# Mutating a nanobody against an FHA domain

Our target is an FHA domain-containing protein from an endosymbiont of Galathealinum brachiosum, possibly just one domain of it: MIKVSGSSMARIIQSENGQLTRQYFLKENHVSIGRSTTNLIQLDDTVISSNHAEIFIERDHHGNDIYFLMDLNSKNGSFINKDKVSCKQLKHKDRIRFGHQTFTFIDDKEYLKQNNNEKISQ

Our starting binder is this nanobody: QVQLVESGGGLVQAGGSLRLSCAASGSISSLNYRGWYRQAPGKQRELVATIYSSGSTRYADSVKGRFTISRDNAKNTVYLQMNSLKPEDTAVYYCRHINFYPGGSEDYWGQGTQVTVSS

Modelled complex:
């Protein structure tokens, strides 16, 4: 297949008062996160390291995209669902924190599956 | 269970070159991450260079164009070729290895190798 499909549709989001305020699509195989302007996701927060973390995509045995969050030995750590992590696979709706910034990981394929199941089963 | 052995550090004059090696042994997953980090006296350990199982690489801005990371999968070894060395490159260099599995990961660090660049 010569086309890279939209099957890599995942993002991290922030919401305030129930409204989406920030959204970052995870289109690159390696998405750098940190205070430095050279990061794909630049976060202007003094407690975030210049090179803080990276989200990257690998493929499992079945060809499905799987996403990992890796801390780049940051000063204050990276967190998933309140647990400090060095490297961990991201799952749909995981809460991610860097310094004072909190995001939710959205896997759009899993989001669609869950919404369809809720309509059918409920 | 992965063991990492760094080698190739030493004393070198500014402008010189060194090649670091990090040999991994034990249970190496097919999906893995290898990287080099460094820690100068009084400073935090910082990223230097990364290589993924896909072959993709990334470099810290301070070393881009001077350092090259590469890997030999048959030997489970990654290399860091360091050219045009500067006194500010003086640090203990650490190899990092991460095995990835569905639902999990294992993170390993080497013991480090000293690089000293004299002016």
């Amino acid at each position: 297949m010569i086309k890279v499909s939209g099957s890599s549709m995942a993002r991290i989001i922030q919401s305030e008062n129930g409204q989406l305020t920030r959204q970052y699509f995870l289109k690159e195989n390696h998405v750098s996160i940190g205070r430095s302007t050279t990061n794909l996701i630049q976060l202007d927060d003094t407690v975030i390291s210049s090179n803080h973390a990276e989200i990257f995509i690998e493929r499992d045995h079945h060809g499905n995209d799987i996403y990992f969050l890796m801390d780049l030995n940051s000063k204050n750590g990276s967190f998933i669902n309140k647990d400090k992590v060095s490297c961990k696979q991201l799952k749909h709706k995981d809460r991610i924190r860097f310094g004072h910034q909190t995001f939710t990981f959205i896997d759009d394929k899993e989001y669609l599956k869950q919404n369809n199941n809720e309509k059918i089963s409920q | 269970q992965v063991q990492l052995v760094e080698s190739g550090g030493g004393l070198v004059q500014a402008g010189g070159s060194l090649r670091l090696s990090c040999a991994a042994s034990g249970s190496i997953s097919s999906l893995n991450y290898r990287g080099w980090y460094r820690q100068a006296p009084g400073k935090q350990r910082e990223l230097v260079a990364t290589i993924y199982s896909s072959g993709s690489t990334r470099y810290a801005d301070s070393v881009k164009g001077r350092f090259t990371i590469s890997r030999d999968n048959a030997k489970n070894t990654v290399y860091l070729q360091m050219n045009s060395l500067k006194p500010e490159d003086t640090a203990v260099y650490y190899c990092r290895h991460i095995n990835f599995y569905p639902g999990g990961s294992e993170d390993y660090w080497g013991q480090g190798t000293q690089v000293t660049v004299s002016s």

The site spans target strands carrying His30, Glu54, Phe56, Phe68, Met70 and Cys87, plus loop residues such as Leu72, Asn73 and Ser86. The structures are models, and every effect on binding is an estimate that no experiment has tested.

Each candidate mutates the baseline, our best binder so far. Numbering runs sequentially along each chain, without an antibody scheme.

## Isoleucine in place of Phe100

We begin in CDR3, where isoleucine in place of Phe100 is predicted to make the binder superior to the starting design. Phenylalanine rests against the target's Phe56, Phe68 and Cys87, and isoleucine keeps the latter two. The binder's Gly103 loses a backbone hydrogen bond, but its Leu31, Leu47 and Arg58 gain packing. Perhaps a smaller hydrophobic group lets the surfaces settle together. This becomes our baseline.

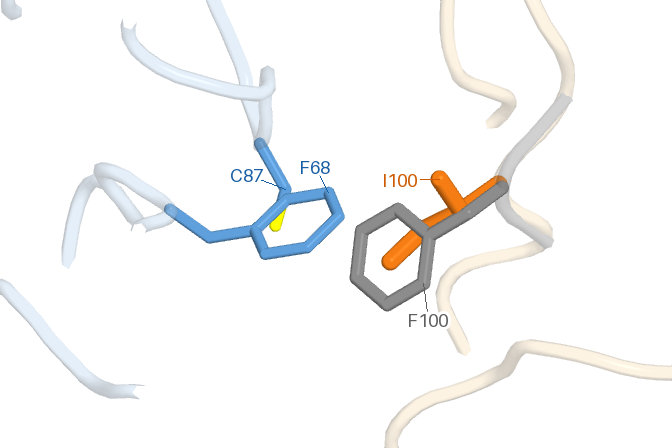
Isoleucine in place of Phe100 near target Phe68 and Cys87, with the old binder laid onto the new pose, the old side chain gray, the new one orange and target residues blue. In every panel, a dashed line is a polar contact in that particular model; a bond that most other predictions lack is treated as absent in the text.

## Valine in place of Ser53

With valine in place of Ser53, in CDR2, we expect the binder to hold just as tightly. Either side chain only grazes the target's Glu58, so there seems little to gain or lose. We keep serine.

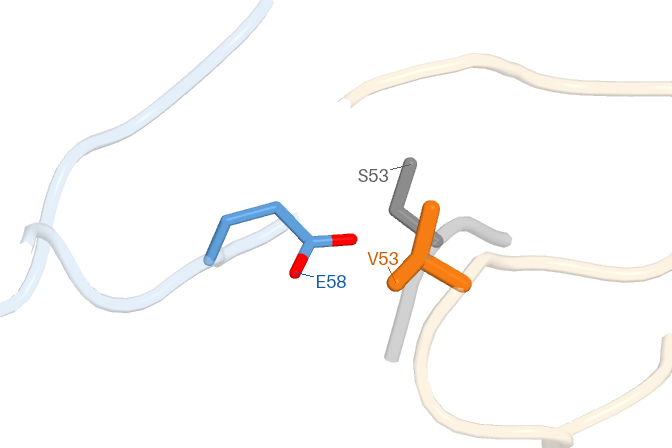
Valine in place of Ser53, beside target Glu58.

## Isoleucine in place of Thr50

In the models, isoleucine in place of Thr50 appears neutral. This CDR2 threonine has no stable contact, and isoleucine merely brushes the target's Met70 and Leu72. The binder's Ser53 gains a hydrogen bond while its Leu47 and Tyr52 lose some packing, possibly an even trade. Threonine stays.

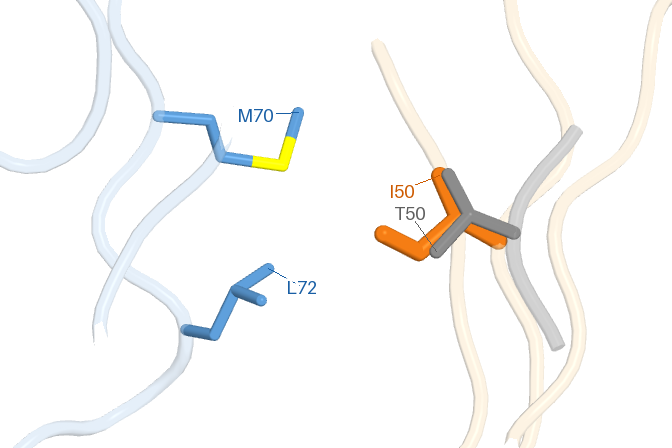
Isoleucine in place of Thr50, with target Met70 and Leu72.

## Valine in place of Thr50, asparagine in place of Ser105

Predicted affinity drops sharply with valine in place of Thr50 and asparagine in place of Ser105. Position 50 still has no lasting contact. In CDR3, asparagine preserves serine's hydrogen bond to the backbone of target Cys87 and adds packing there. New hydrogen bonds form elsewhere, but the binder's Ile100 leaves Cys87 and its Tyr52 leaves target Met70. Crowding is plausible, though we cannot separate the mutations. We drop both.

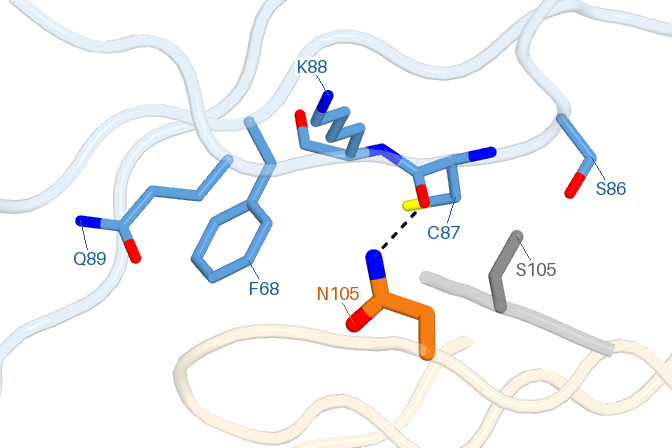
Asparagine in place of Ser105, with target Phe68, Ser86, Cys87, Lys88 and Gln89.

## Threonine in place of Ser54

For threonine in place of Ser54, the modeled effect on binding is neutral. This CDR2 serine skims the target's Glu58, and threonine skims Ile57 as well. The extra methyl group probably lies too far out to matter, and the baseline stands.

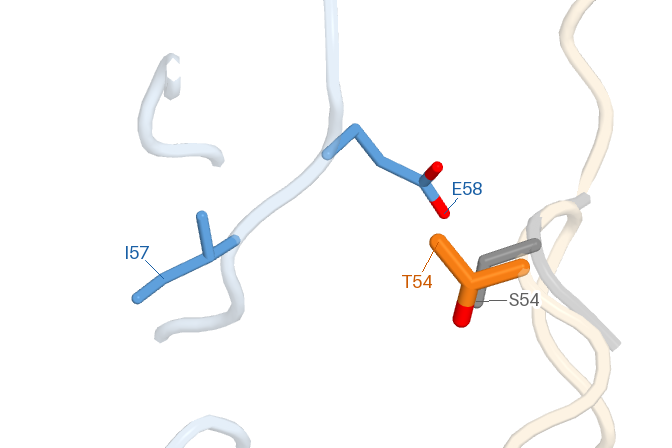
Threonine in place of Ser54, near target Ile57 and Glu58.

## Arginine in place of Tyr33, proline in place of Ile98

We compute much weaker binding for arginine in place of Tyr33 together with proline in place of Ile98. In the baseline, Tyr33 in CDR1 lacks a consistent contact, while Ile98 in CDR3 lies against the target's Met70 and Cys87. The candidate has no reliable pose, so we cannot describe new contacts. Proline restricts the backbone and might distort CDR3. Neither mutation is kept.

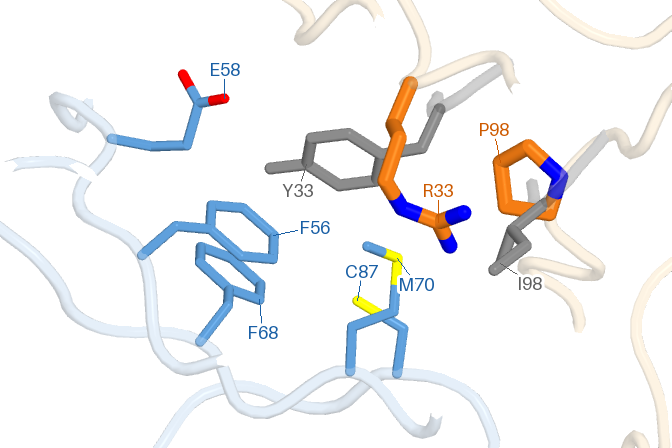
Arginine in place of Tyr33 and proline in place of Ile98, laid onto the earlier pose beside target Phe56, Glu58, Phe68, Met70 and Cys87.

## Arginine in place of Tyr33

On its own, arginine in place of Tyr33 is predicted to leave the binder inferior to the baseline. Yet it forms a salt bridge with the target's Glu54 and touches Phe56 and Met70. Bringing a charge against those hydrophobic residues may cost more than the bridge repays. The milder loss suggests that proline added to the previous candidate's trouble. We retain tyrosine.

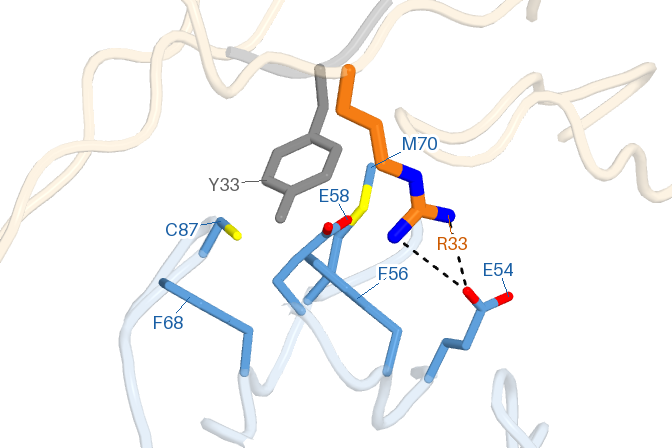
Arginine in place of Tyr33, among target Glu54, Phe56, Glu58, Phe68, Met70 and Cys87.

## Tryptophan in place of Leu31

With tryptophan in place of Leu31, the binder is expected to bind about as tightly. Leucine, in CDR1, meets the target's Glu58 and Phe68, while tryptophan meets Ile66 and Phe68. The larger ring seems simply to exchange partners, so leucine remains.

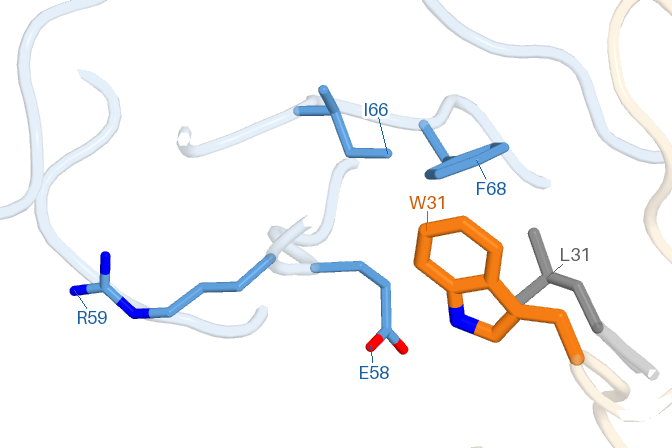
Tryptophan in place of Leu31, with target Glu58, Arg59, Ile66 and Phe68.

## Histidine in place of Ser105

Histidine in place of Ser105 appears to compromise modeled binding. It retains the hydrogen bond to the target's Cys87 backbone and adds packing against Ser86 and Cys87. Those contacts do not explain the loss, although a small side chain may fit more comfortably beside that backbone. We stay with serine.

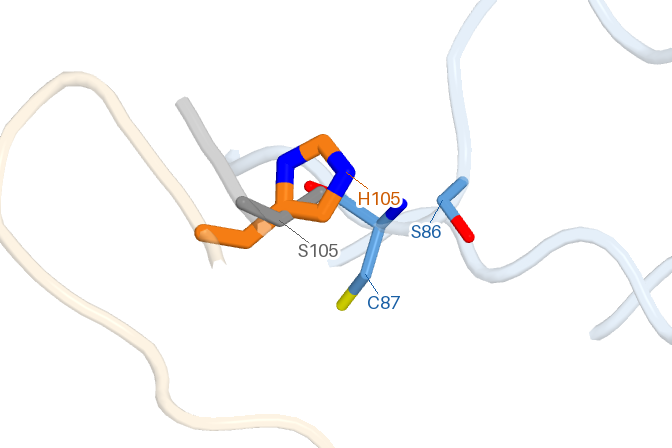
Histidine in place of Ser105, next to target Ser86 and Cys87.

## Tyrosine in place of Ser56, glycine in place of Tyr101

Computed affinity increases with tyrosine in place of Ser56 and glycine in place of Tyr101. In CDR2, serine's hydrogen bond to target His30 gives way to packing, which suits two aromatic rings. Position 101, in CDR3, has no persistent contact before or after. The framework also shifts, gaining contacts with the target's Asn51, Asn73 and Lys75 and losing one with Leu72. Either mutation could be responsible, and both enter the baseline.

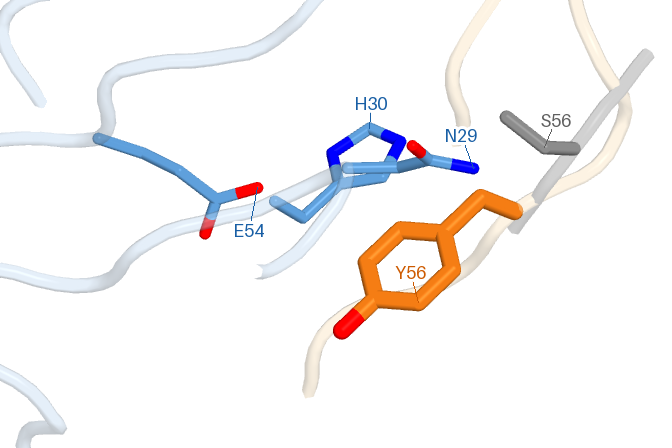
Tyrosine in place of Ser56, with target Asn29, His30 and Glu54.

## Glutamate in place of Leu31, aspartate in place of Tyr33

For glutamate in place of Leu31 with aspartate in place of Tyr33, the predicted effect is strongly unfavorable. In our new baseline both original residues touch the target's Glu58, and Tyr33 also hydrogen-bonds to it and lies against Phe56, Met70 and Cys87. The candidate adopts a different pose, with Glu31 against target Leu20 and Asp33 salt-bridged to target Arg11. Two acids plausibly clash with the original site's acidic and hydrophobic surface. We discard the pair.

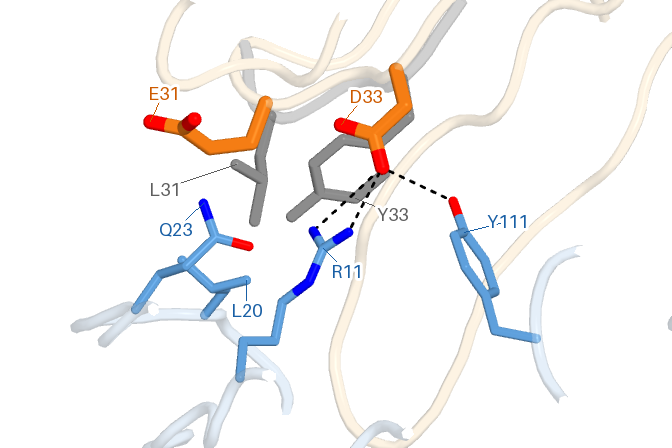
Glutamate in place of Leu31 and aspartate in place of Tyr33, with the old binder laid onto the new pose near target Arg11, Leu20, Gln23 and Tyr111.

## Tryptophan in place of Tyr52

The computation gives far weaker binding for tryptophan in place of Tyr52, in CDR2. Both rings contact the target's His30, Glu54, Phe56 and Met70, and both hydrogen-bond to Glu54. The binder's Tyr33 shifts toward target Leu72, giving up Phe56, Cys87 and its bond to Glu58. The bulkier ring may fit poorly, though its own contacts do not show why. Tyrosine stays.

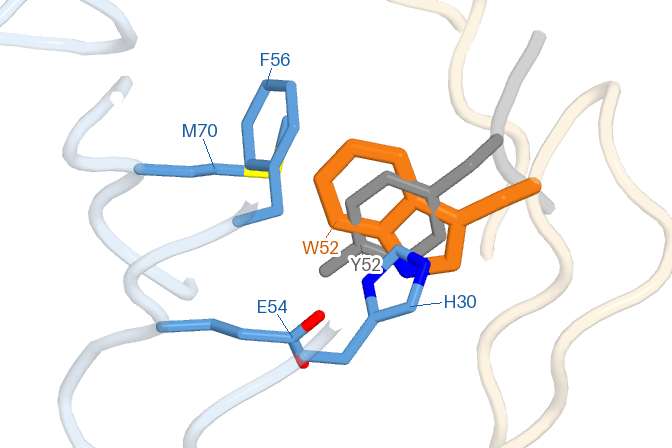
Tryptophan in place of Tyr52, among target His30, Glu54, Phe56 and Met70.

## Phenylalanine in place of Tyr52

Phenylalanine in place of Tyr52 is also predicted to make the binder inferior to the baseline. The packing survives, but without the hydroxyl there is no hydrogen bond to target Glu54, and the binder's Tyr33 sheds the same contacts. Taken together, these two candidates suggest that the position needs both tyrosine's size and its hydroxyl, so we keep it.

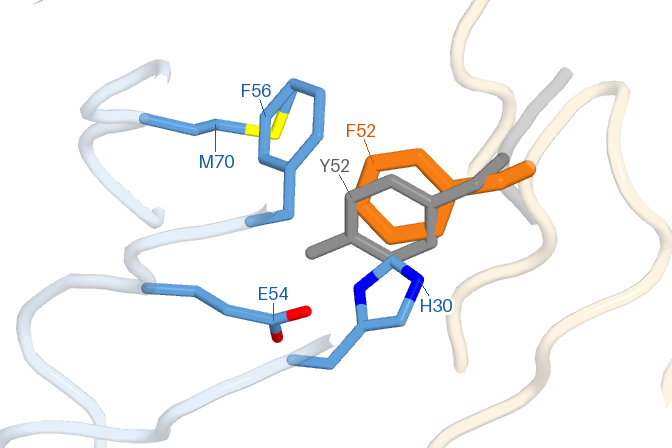
Phenylalanine in place of Tyr52, with target His30, Glu54, Phe56 and Met70.

## Glutamine in place of Tyr56, threonine in place of Ser105

With glutamine in place of Tyr56 and threonine in place of Ser105, we expect much looser binding. Glutamine still touches target His30 and adds a hydrogen bond, while threonine reproduces serine's contacts with target Cys87. The binder's Tyr33 again loses contacts. The missing ring, the added branch or both could be to blame, and we keep neither mutation.

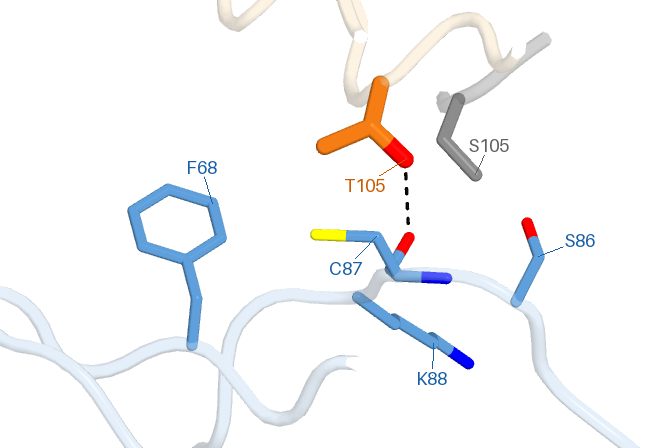
Threonine in place of Ser105, near target Phe68, Ser86, Cys87 and Lys88.

## Valine in place of Ile98

Valine in place of Ile98 appears to boost binding in the models. One carbon smaller, it holds on to target Met70 and releases Cys87. The binder's Arg58 gains packing on target Ser32 and a hydrogen bond to Asn39, so trimming CDR3 may let the binder seat better. Its Tyr33 gains target Leu72 and loses the same contacts as before, so those losses alone are unlikely to explain the earlier declines. Valine joins the baseline.

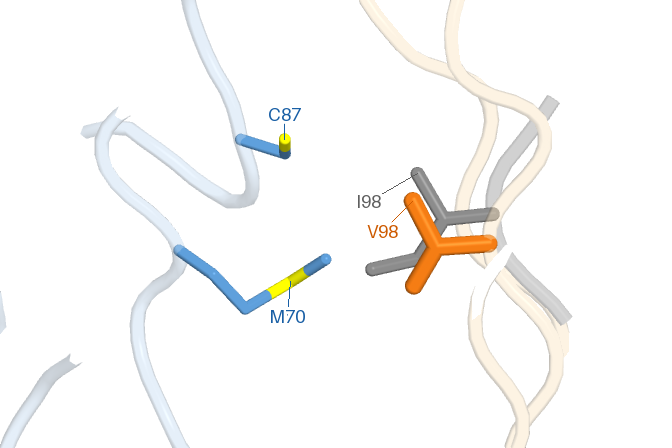
Valine in place of Ile98, beside target Met70 and Cys87.

## Tyrosine in place of Thr50, aspartate in place of Tyr56

Predicted affinity falls steeply with tyrosine in place of Thr50 and aspartate in place of Tyr56. Threonine grazes target Leu72 here, but its replacement finds no stable partner. Aspartate touches and hydrogen-bonds to target His30, while the binder's Leu47 and Ile100 lose packing on target Asn51 and Met70, respectively. Bulk at 50 or a charge replacing the ring at 56 might each hurt. We leave both behind.

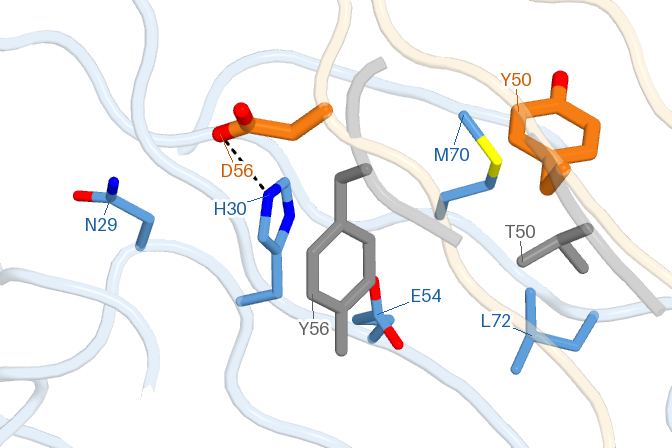
Tyrosine in place of Thr50 and aspartate in place of Tyr56, with target Asn29, His30, Glu54, Met70 and Leu72.

## The resulting binder

Our best design carries tyrosine in place of Ser56, valine in place of Ile98, isoleucine in place of Phe100 and glycine in place of Tyr101. It is predicted to bind far better than the start, through a confidently modeled interface.

Here is its sequence: QVQLVESGGGLVQAGGSLRLSCAASGSISSLNYRGWYRQAPGKQRELVATIYSSGYTRYADSVKGRFTISRDNAKNTVYLQMNSLKPEDTAVYYCRHVNIGPGGSEDYWGQGTQVTVSS

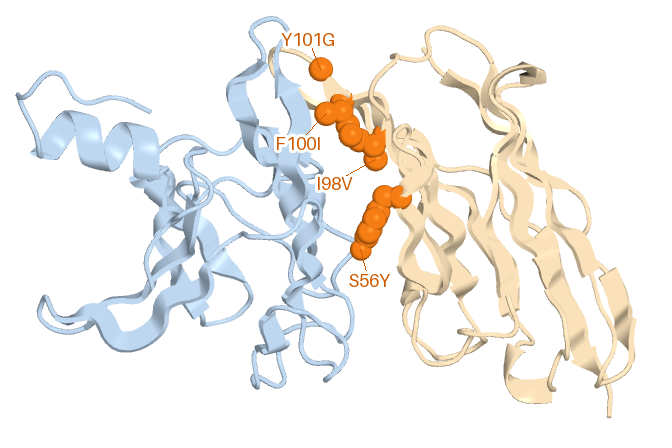
The whole final complex, with the target pale blue, the binder pale orange and side chains that differ from the start as orange spheres.

## What this target wants

The predictions favor compact hydrophobic side chains, the binder's Val98 and Ile100, over the target patch formed by Phe56, Phe68, Met70 and Cys87. They favor tyrosine at binder position 33, and at 52, where it bonds to target Glu54. A ring at binder position 56 against target His30 also looks useful, though it is only tested alongside other mutations. Serine is preferred at binder position 105, bonding to the target's Cys87 backbone.

Around these, the binder's Arg58, Arg96 and Asp107 supply hydrogen bonds and its framework meets the target's loops, though no candidate mutates those residues. The single mutations at binder positions 31, 50, 53 and 54 change little.

The models argue against charge at binder position 33, a larger residue at 105, either aromatic substitute for Tyr52 and probably proline at 98. On this target, an extra hydrogen bond or salt bridge is no guarantee of better predicted binding.